Target, CCR4-NOT transcription complex subunit 9-like from Manihot esculenta (possibly a single domain): MHHESLRRSSLVVLEALVKVDDAKVIGFFLKYDMITSFLNCMEFGGALSRTTATFIVHRILLNKDVLSHCDQAGRFLDILRRLELMINKLAKDGSLAEDTRKQLLKQIILCYHRLSENPSAYAKLRNRLPKELRDSSFTDILHVNFKGFTFTVRV

Starting binder, a nanobody (VHH): QVQLQESGGGLVQAGGSLRLSCAASGRTDSIGAMGWFRQAPGKEREFVAAIGLIGGSTKYVDSVKGRFTISRDNSKNTVYLEMNSLKPEDTAVYYCGASFFHHLGEDDLDNVNYWGQGTQVTVSS

Predicted starting complex, target first:
């Protein structure tokens, strides 16, 4: 049995749980430090697992208690570092199908957008945006306003 | 990379039934969920029902619960919508949608990756 198969099955359940937007679910995620597990899946999983994990991370970041926790625990730099690594890998990975590449990039951009809405995270983000979002690496997918951090996924 | 083909629409009297089918072809191994959305004249496209292709979980908009049933074949390439006790309010173009994600619901219009061409359902009073 591959670790990826177990990862995918777990992520299917977690995808459903984050959509409920339940304070008990969020409390559970924070109590058991599941954010670190999601970040690991986001960074190291297969393409579908990375996409689902990044969706989960984005959804939990919408919750203000999660953002407060990340700020107090000093997690923003780690999250930003992982997002940067994912962008670097995505720019270099020629083996992904285009629609998979688009979906994963969309979820990463949604994470950056949400983080930019928090003053503490924005302070760390404003000078650390990956060059691949600013150069021609994703011009087939993105419209980017670099200094305003505006990103639009092309249809 | 994925094509969706709907069938089964048509004209039916109120209280009647229809069965919609959606066949997926192409690179279907990346699809986590499929579902049905509908668009009535002058309205926005809205969620109707979805089924997860790994766990088989289903979700329905409240207005169709108890009347509509979504199901799939064992190959996971075809999904069906059984529509019973149809009302004039169910009149719409019904679109099949497929997503990389494993769960679709009311807030997921932007998370549908592939759309079919639509099939007209008309329920006369």
């Amino acid at each position: 049995m591959h670790h990826e198969s177990l990862r995918r099955s777990s992520l299917v359940v977690l995808e459903a749980l984050v959509k409920v937007d339940d304070a008990k679910v969020i409390g559970f995620f924070l109590k058991y430090d599941m954010i670190t597990s999601f970040l690991n899946c986001m960074e190291f999983g297969g393409a579908l697992s990375r996409t689902t994990a990044t969706f989960i991370v984005h959804r939990i970041l919408l919750n203000k208690d999660v953002l407060s926790h990340c700020d107090q625990a000093g997690r923003f730099l780690d999250i930003l570092r992982r997002l940067e690594l994912m962008i670097n890998k995505l720019a270099k990975d020629g083996s992904l199908a285009e629609d998979t590449r688009k979906q994963l990039l969309k979820q990463i951009i949604l994470c950056y957008h949400r983080l930019s809405e928090n003053p503490s995270a924005y302070a760390k983000l404003r000078n650390r945006l990956p060059k691949e979002l600013r150069d021609s690496s994703f011009t087939d997918i993105l419209h980017v306003n670099f200094k305003g951090f505006t990103f639009t996924v092309r249809v | 990379q994925v094509q969706l083909q709907e069938s089964g629409g048509g004209l039916v009297q109120a209280g009647g039934s229809l069965r919609l089918s959606c066949a997926a072809s192409g690179r279907t191994d990346s699809i986590g969920a499929m579902g049905w959305f509908r668009q009535a004249p002058g309205k926005e496209r809205e969620f109707v029902a979805a089924i997860g292709l790994i766990g088989g979980s289903t979700k329905y908009v409240d207005s169709v619960k108890g009347r509509f049933t979504i199901s799939r074949d064992n190959s996971k390439n075809t999904v069906y919508l059984e529509m019973n006790s149809l009302k004039p309010e169910d009149t719409a173009v019904y679109y099949c949608g497929a997503s990389f994600f494993h769960h679709l619901g009311e807030d997921d219009l932007d998370n549908v990756n592939y759309w079919g061409q639509g099939t007209q359902v008309t329920v006369s009073s």

The site was almost entirely helical. It included target residues from Arg8 to Lys19, a patch around Leu48, Thr51, Thr52 and Phe55, and the stretch from Ala97 to Gln107. The starting nanobody met it through CDR3. Numbering runs sequentially along each chain and follows no antibody scheme. None of these binders was made or assayed; all structures and binding effects were computed.

## Variant 1: N111L

Bearing the N111L substitution in CDR3, the binder was predicted to bind with about unchanged strength. Asn111 had only brushed target Phe55, Lys106 and Gln107. The hydrophobic leucine packed against Phe55, and binder Arg27 picked up target Ala97, with no evident net benefit. The starting design remained the running best.

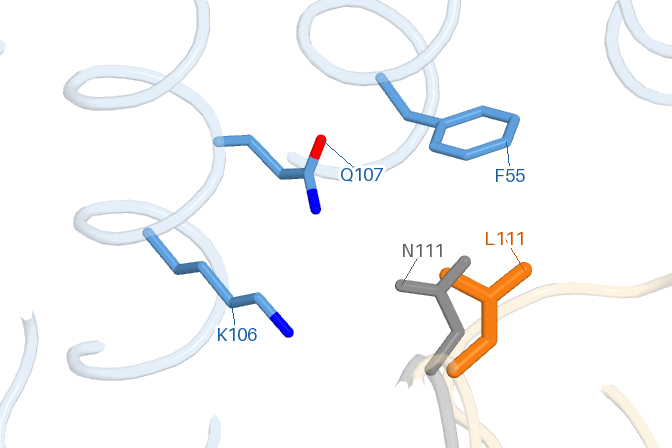
N111L beside target Phe55, Lys106 and Gln107, with the old side chain gray, the new one orange and target residues blue. Dashes in these pictures mark polar contacts in a single prediction; the description keeps to bonds found in a majority of the models.

## Variant 2: H102Y

Carrying H102Y in CDR3, the binder was expected to attach more firmly. His102 had rested against target Val12 and Glu15, hydrogen-bonding to Glu15 through both side chain and backbone. Tyrosine gave up the side-chain bond but kept the rest, and also reached Leu11 and Thr52. Binder Ile54 and Phe101 gained packing on target Val12 and Thr52, respectively, while binder Asn113 lost its bond to target Gln103. The larger ring probably covered this partly nonpolar surface better. This variant became the running best.

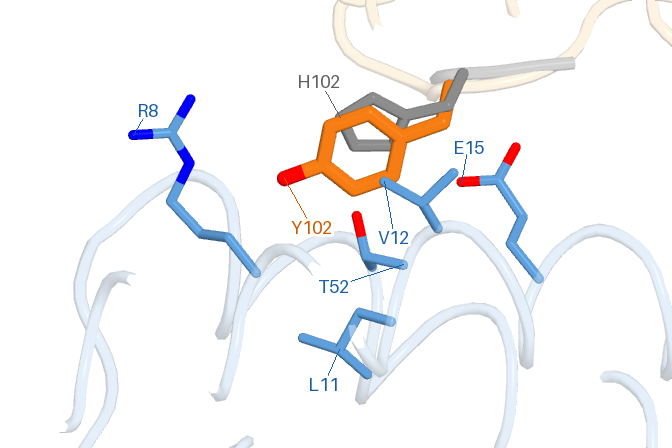
H102Y among target Arg8, Leu11, Val12, Glu15 and Thr52.

## Variant 3: Y114N

Under Y114N in CDR3, predicted affinity fell steeply. Tyr114 had both packed against target Asp99 and hydrogen-bonded to it. With the shorter asparagine, the binder could not be placed reliably, suggesting that polarity alone was no replacement for tyrosine. Tyr114 stayed.

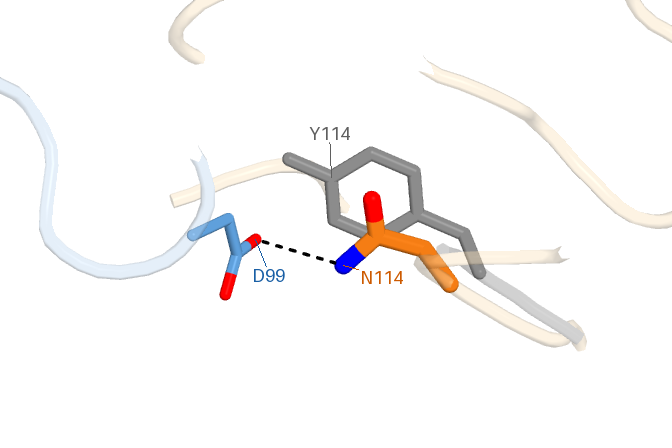
Y114N with target Asp99.

## Variant 4: G32N

For G32N in CDR1, the direction of predicted binding was upward. Gly32 had made no consistent contact, whereas asparagine grazed target Leu48; binder Ile54 meanwhile lost its packing on target Val12. These small changes hardly explained the gain, though replacing a flexible glycine may have steadied the loop. G32N joined H102Y in the running best.

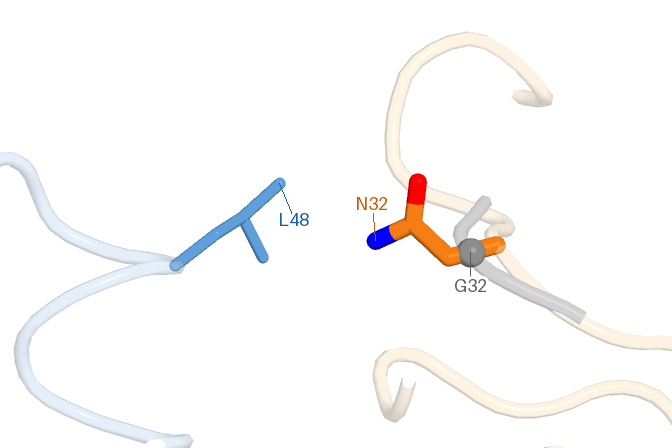
G32N with target Leu48.

## Variant 5: Y102L

The bottom line on Y102L was much poorer predicted binding. Tyr102 had spanned target Leu11, Val12, Glu15 and Thr52, but leucine yielded no trustworthy model of the complex. A branched aliphatic group probably could not stand in for a broad, flat ring. Tyr102 was kept.

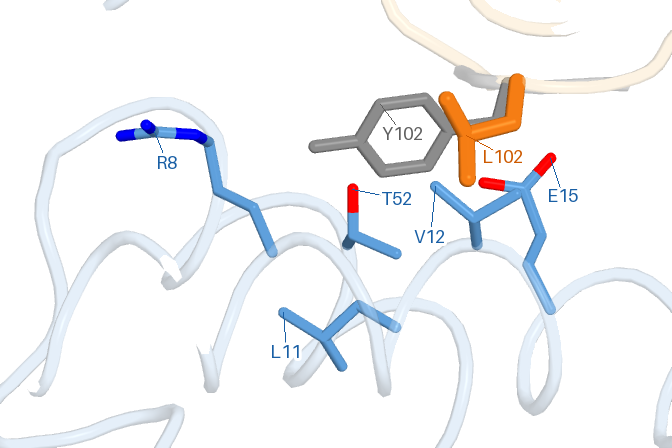
Y102L, laid onto the earlier design's pose, among target Arg8, Leu11, Val12, Glu15 and Thr52.

## Variant 6: N111L

Bearing N111L, now alongside Tyr102 and Asn32, the binder was modelled to bind about as strongly as the running best. Leucine again traded glancing contacts for packing on target Phe55, while binder Phe101 lost touch with target Thr52. Gain and loss may have cancelled, and Asn111 stayed.

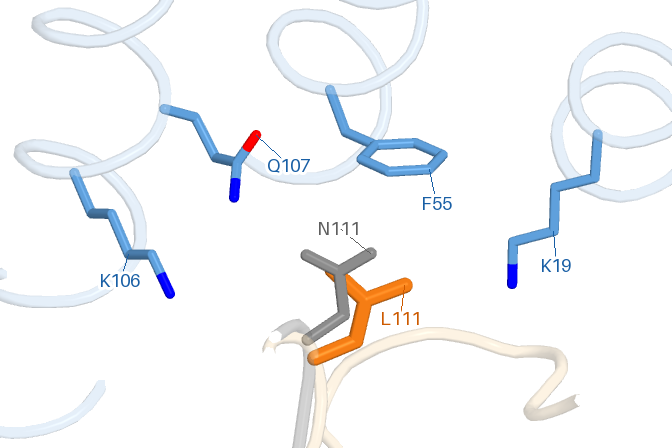
N111L with target Lys19, Phe55, Lys106 and Gln107.

## Variant 7: Y102M

Carrying Y102M, the binder was expected to attach far less firmly. Methionine is long and flexible, but in place of the tyrosine lying across target Leu11, Val12, Glu15 and Thr52, it left the binding arrangement uncertain. As with leucine, hydrophobicity without a ring seemed insufficient, and the substitution was dropped.

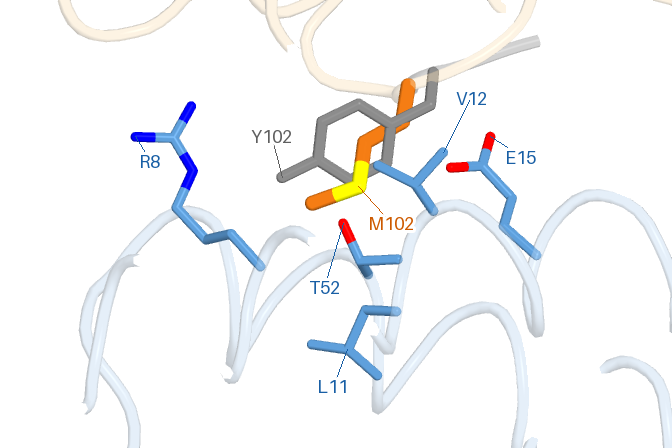
Y102M among target Arg8, Leu11, Val12, Glu15 and Thr52.

## Variant 8: L104F

Under L104F in CDR3, computed affinity went down. Leu104 had lightly touched target Lys19, and phenylalanine found no steady partner on the target. Losing so faint a contact explained little; the bulkier ring may have disturbed the loop. The running best kept Leu104.

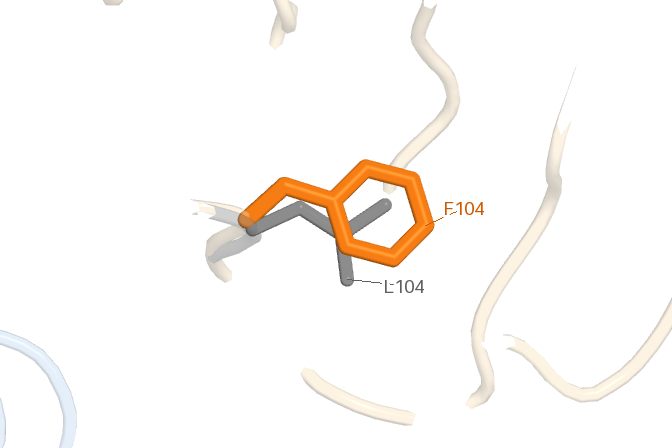
L104F, with no target residue close enough to be drawn.

## Variant 9: Y102F

For Y102F, the direction of predicted binding was downward. Phenylalanine preserved the packing on target Leu11, Val12, Glu15 and Thr52 and the backbone bond to Glu15, and binder Asn32 even gained a hydrogen bond to target Arg8. The contacts therefore did not explain the decline. Since it was milder than with leucine or methionine, the ring apparently did much of the work and the hydroxyl added something more. Tyrosine stayed.

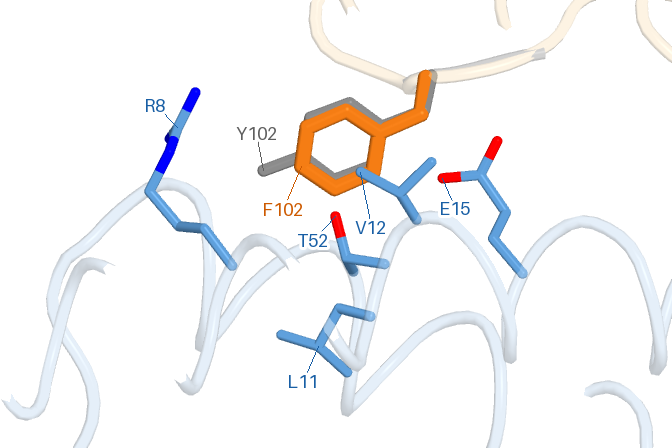
Y102F among target Arg8, Leu11, Val12, Glu15 and Thr52.

## Variant 10: Y114H

The bottom line on Y114H was a large loss of predicted binding. Like tyrosine, histidine packed against target Asp99 and hydrogen-bonded to it, so the contacts offered no explanation. Taken with the asparagine result, this suggested that the size or shape of tyrosine mattered beyond its ability to donate a bond. Histidine was not adopted.

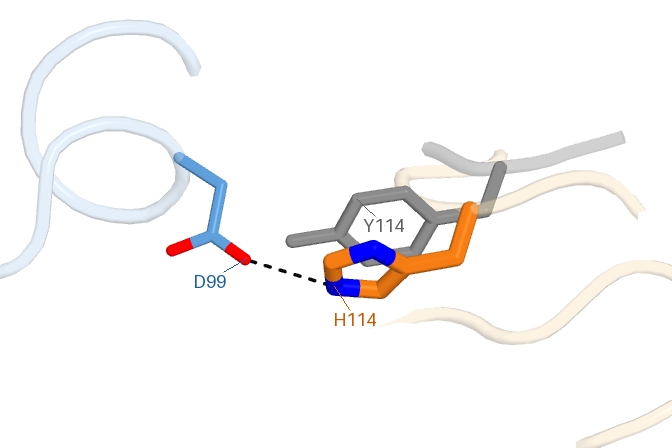
Y114H with target Asp99.

## Variant 11: F101P

Bearing F101P in CDR3, the binder was predicted to bind much less strongly. Phe101 had bridged the site, packing against target Glu15, Thr51, Thr52, Phe55, Gln103 and Gln107. Proline retained only Phe55, although binder His103 gained packing on target Lys19. Losing the aromatic ring was the likely cause, perhaps compounded by proline's constraint on the backbone. Phe101 remained.

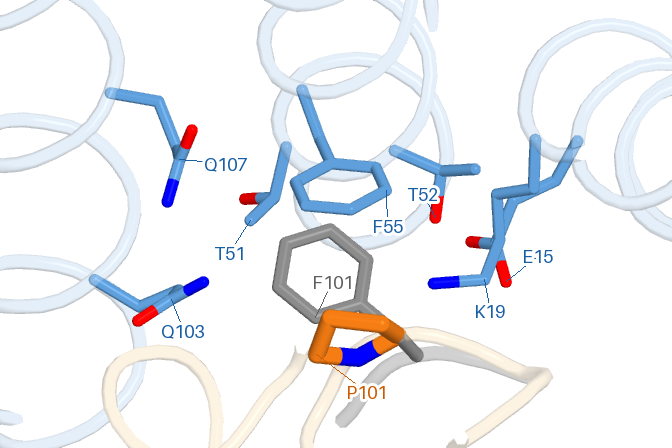
F101P among target Glu15, Lys19, Thr51, Thr52, Phe55, Gln103 and Gln107.

## Variant 12: F100W

Carrying F100W in CDR3, the binder was expected to hold far less firmly. Phe100 had sat against target Leu48, Asp99, Thr100 and Gln103. Tryptophan gave no dependable placement of the binder, possibly because its double ring was too large for that space. The running best was unchanged.

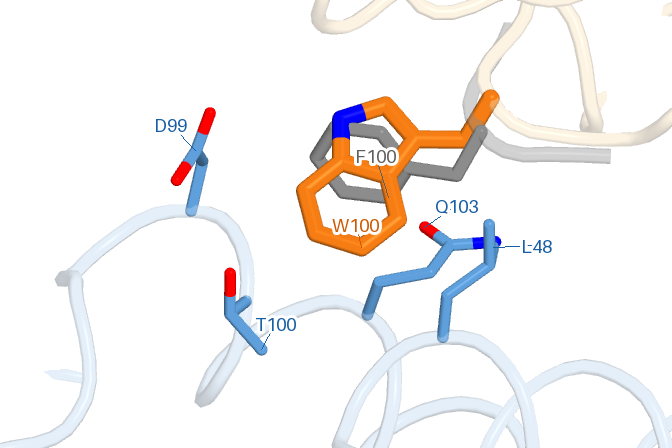
F100W among target Leu48, Asp99, Thr100 and Gln103.

## Variant 13: S30T

Under S30T in CDR1, predicted affinity held roughly steady. Serine and threonine both just skimmed target Leu48, so the extra methyl group apparently found little to do. Ser30 was retained.

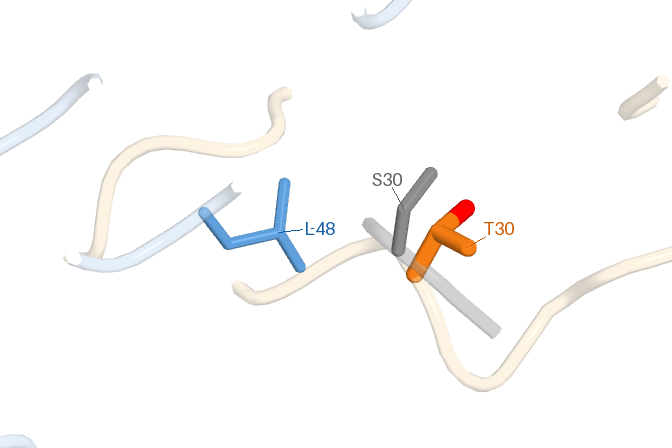
S30T with target Leu48.

## Variant 14: F100L

For F100L, the direction of predicted binding was upward. Leucine kept phenylalanine's packing on target Asp99 and Gln103 but not on Leu48 or Thr100, and binder Phe101 lost target Thr52. The gain thus did not come from added contacts. Together with the tryptophan result, it suggested a cramped position that a smaller side chain fitted more comfortably. F100L entered the running best.

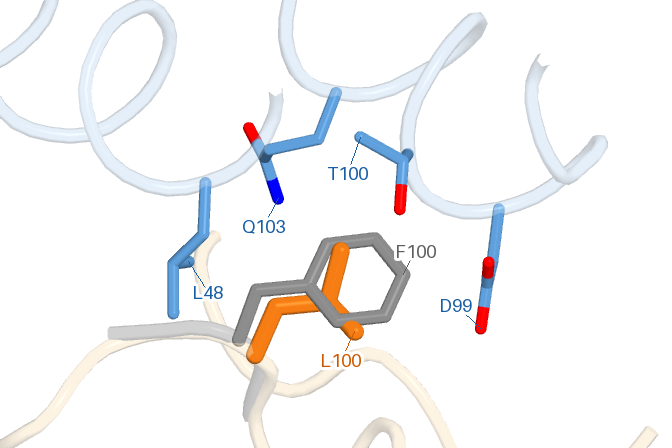
F100L among target Leu48, Asp99, Thr100 and Gln103.

## Variant 15: Y114N

The bottom line on Y114N, now with Asn32 and Leu100 present, was poorer predicted binding. Asparagine scarcely reached target Asp99, losing tyrosine's hydrogen bond and packing. Binder Leu100 also came away from Asp99, while Phe101 regained target Thr52. Tyrosine again seemed to have the size needed here, and it stayed.

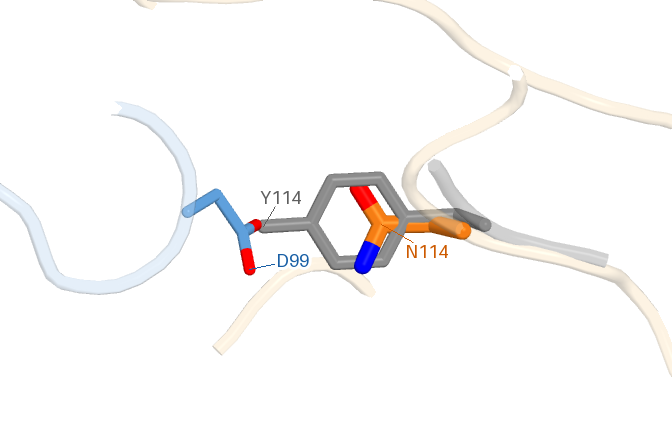
Y114N with target Asp99.

## Variant 16: N111L

Bearing N111L in the Leu100 background, the binder was modelled to bind far less strongly. Asn111 had lightly contacted target Phe55, Gln103, Lys106 and Gln107, and leucine once more packed on Phe55 alone. Much the same exchange had been neutral earlier, so the contacts did not readily explain the drop. The effect apparently depended on the rest of the loop. Asn111 was kept.

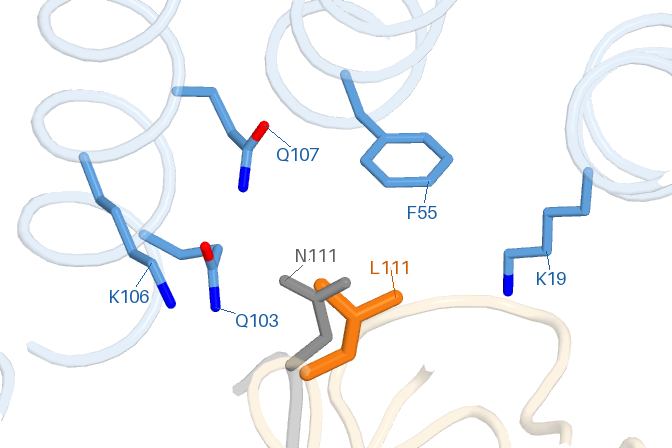
N111L with target Lys19, Phe55, Gln103, Lys106 and Gln107.

## Variant 17: D110Y

Carrying D110Y in CDR3, the binder was expected to attach less firmly. The backbone hydrogen bond from this position to target Lys106 survived, and binder Asp107 gained a salt bridge with target Arg59. No lost contact accounted for the result, though removing a negative charge near a lysine may have been costly. Asp110 stayed.

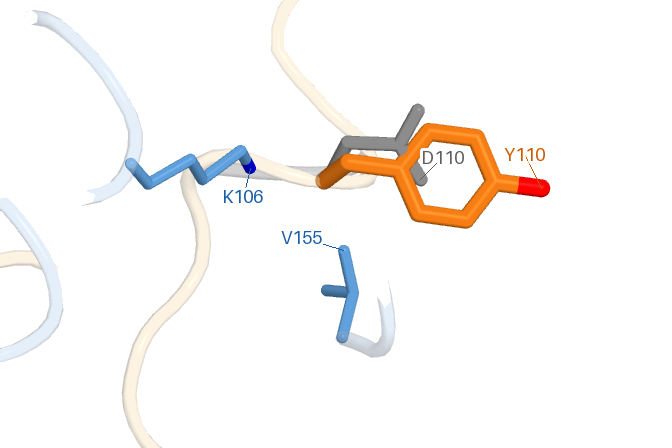
D110Y with target Lys106 and Val155.

## What the predictions favored

The best design overall combined H102Y, G32N and F100L: QVQLQESGGGLVQAGGSLRLSCAASGRTDSINAMGWFRQAPGKEREFVAAIGLIGGSTKYVDSVKGRFTISRDNSKNTVYLEMNSLKPEDTAVYYCGASLFYHLGEDDLDNVNYWGQGTQVTVSS

Its predicted binding was far better than that of the starting nanobody, although the modelled interface was only moderately certain.

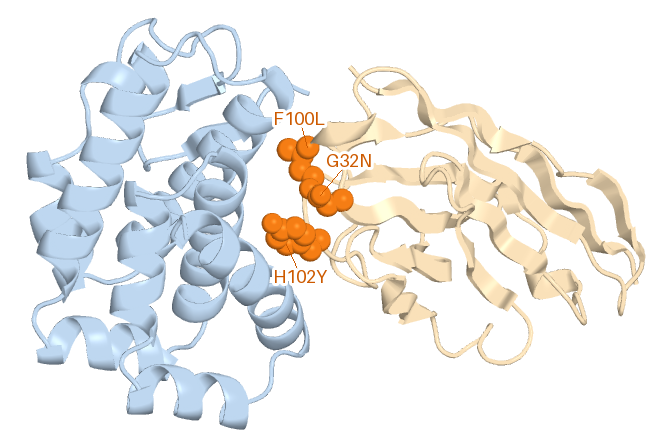
The whole final complex, with the target pale blue, the binder pale orange and side chains that differ from the start as orange spheres.

CDR3 carried most of the interface. The predictions favored phenylalanine at binder position 101, bridging target Glu15, Phe55 and Gln103, and tyrosine at 102, covering Leu11, Val12, Glu15, Leu48 and Thr52. Position 100 did best with the more compact leucine, and 114 with tyrosine, both against target Asp99. In CDR1, asparagine was preferred to glycine at 32, for reasons that remained unclear.

Polar contacts surrounded this core. Binder His103 bonded to target Val12, Glu15 and Lys19, Asp108 paired with Lys19, and the Asp110 backbone bonded to Lys106. Binder Arg27 and Ser30 also engaged target Asp99. Of these residues, only Ser30 and Asp110 were varied.

The predictions argued against tryptophan at 100, proline at 101, nonaromatic side chains at 102, smaller replacements for Tyr114, and aromatic rings at 104 or 110. Leucine at 111 was neutral at best. Overall, they favored side chains sized to each position, with aromatic rings at 101, 102 and 114, over simply adding bulk or hydrophobic contact.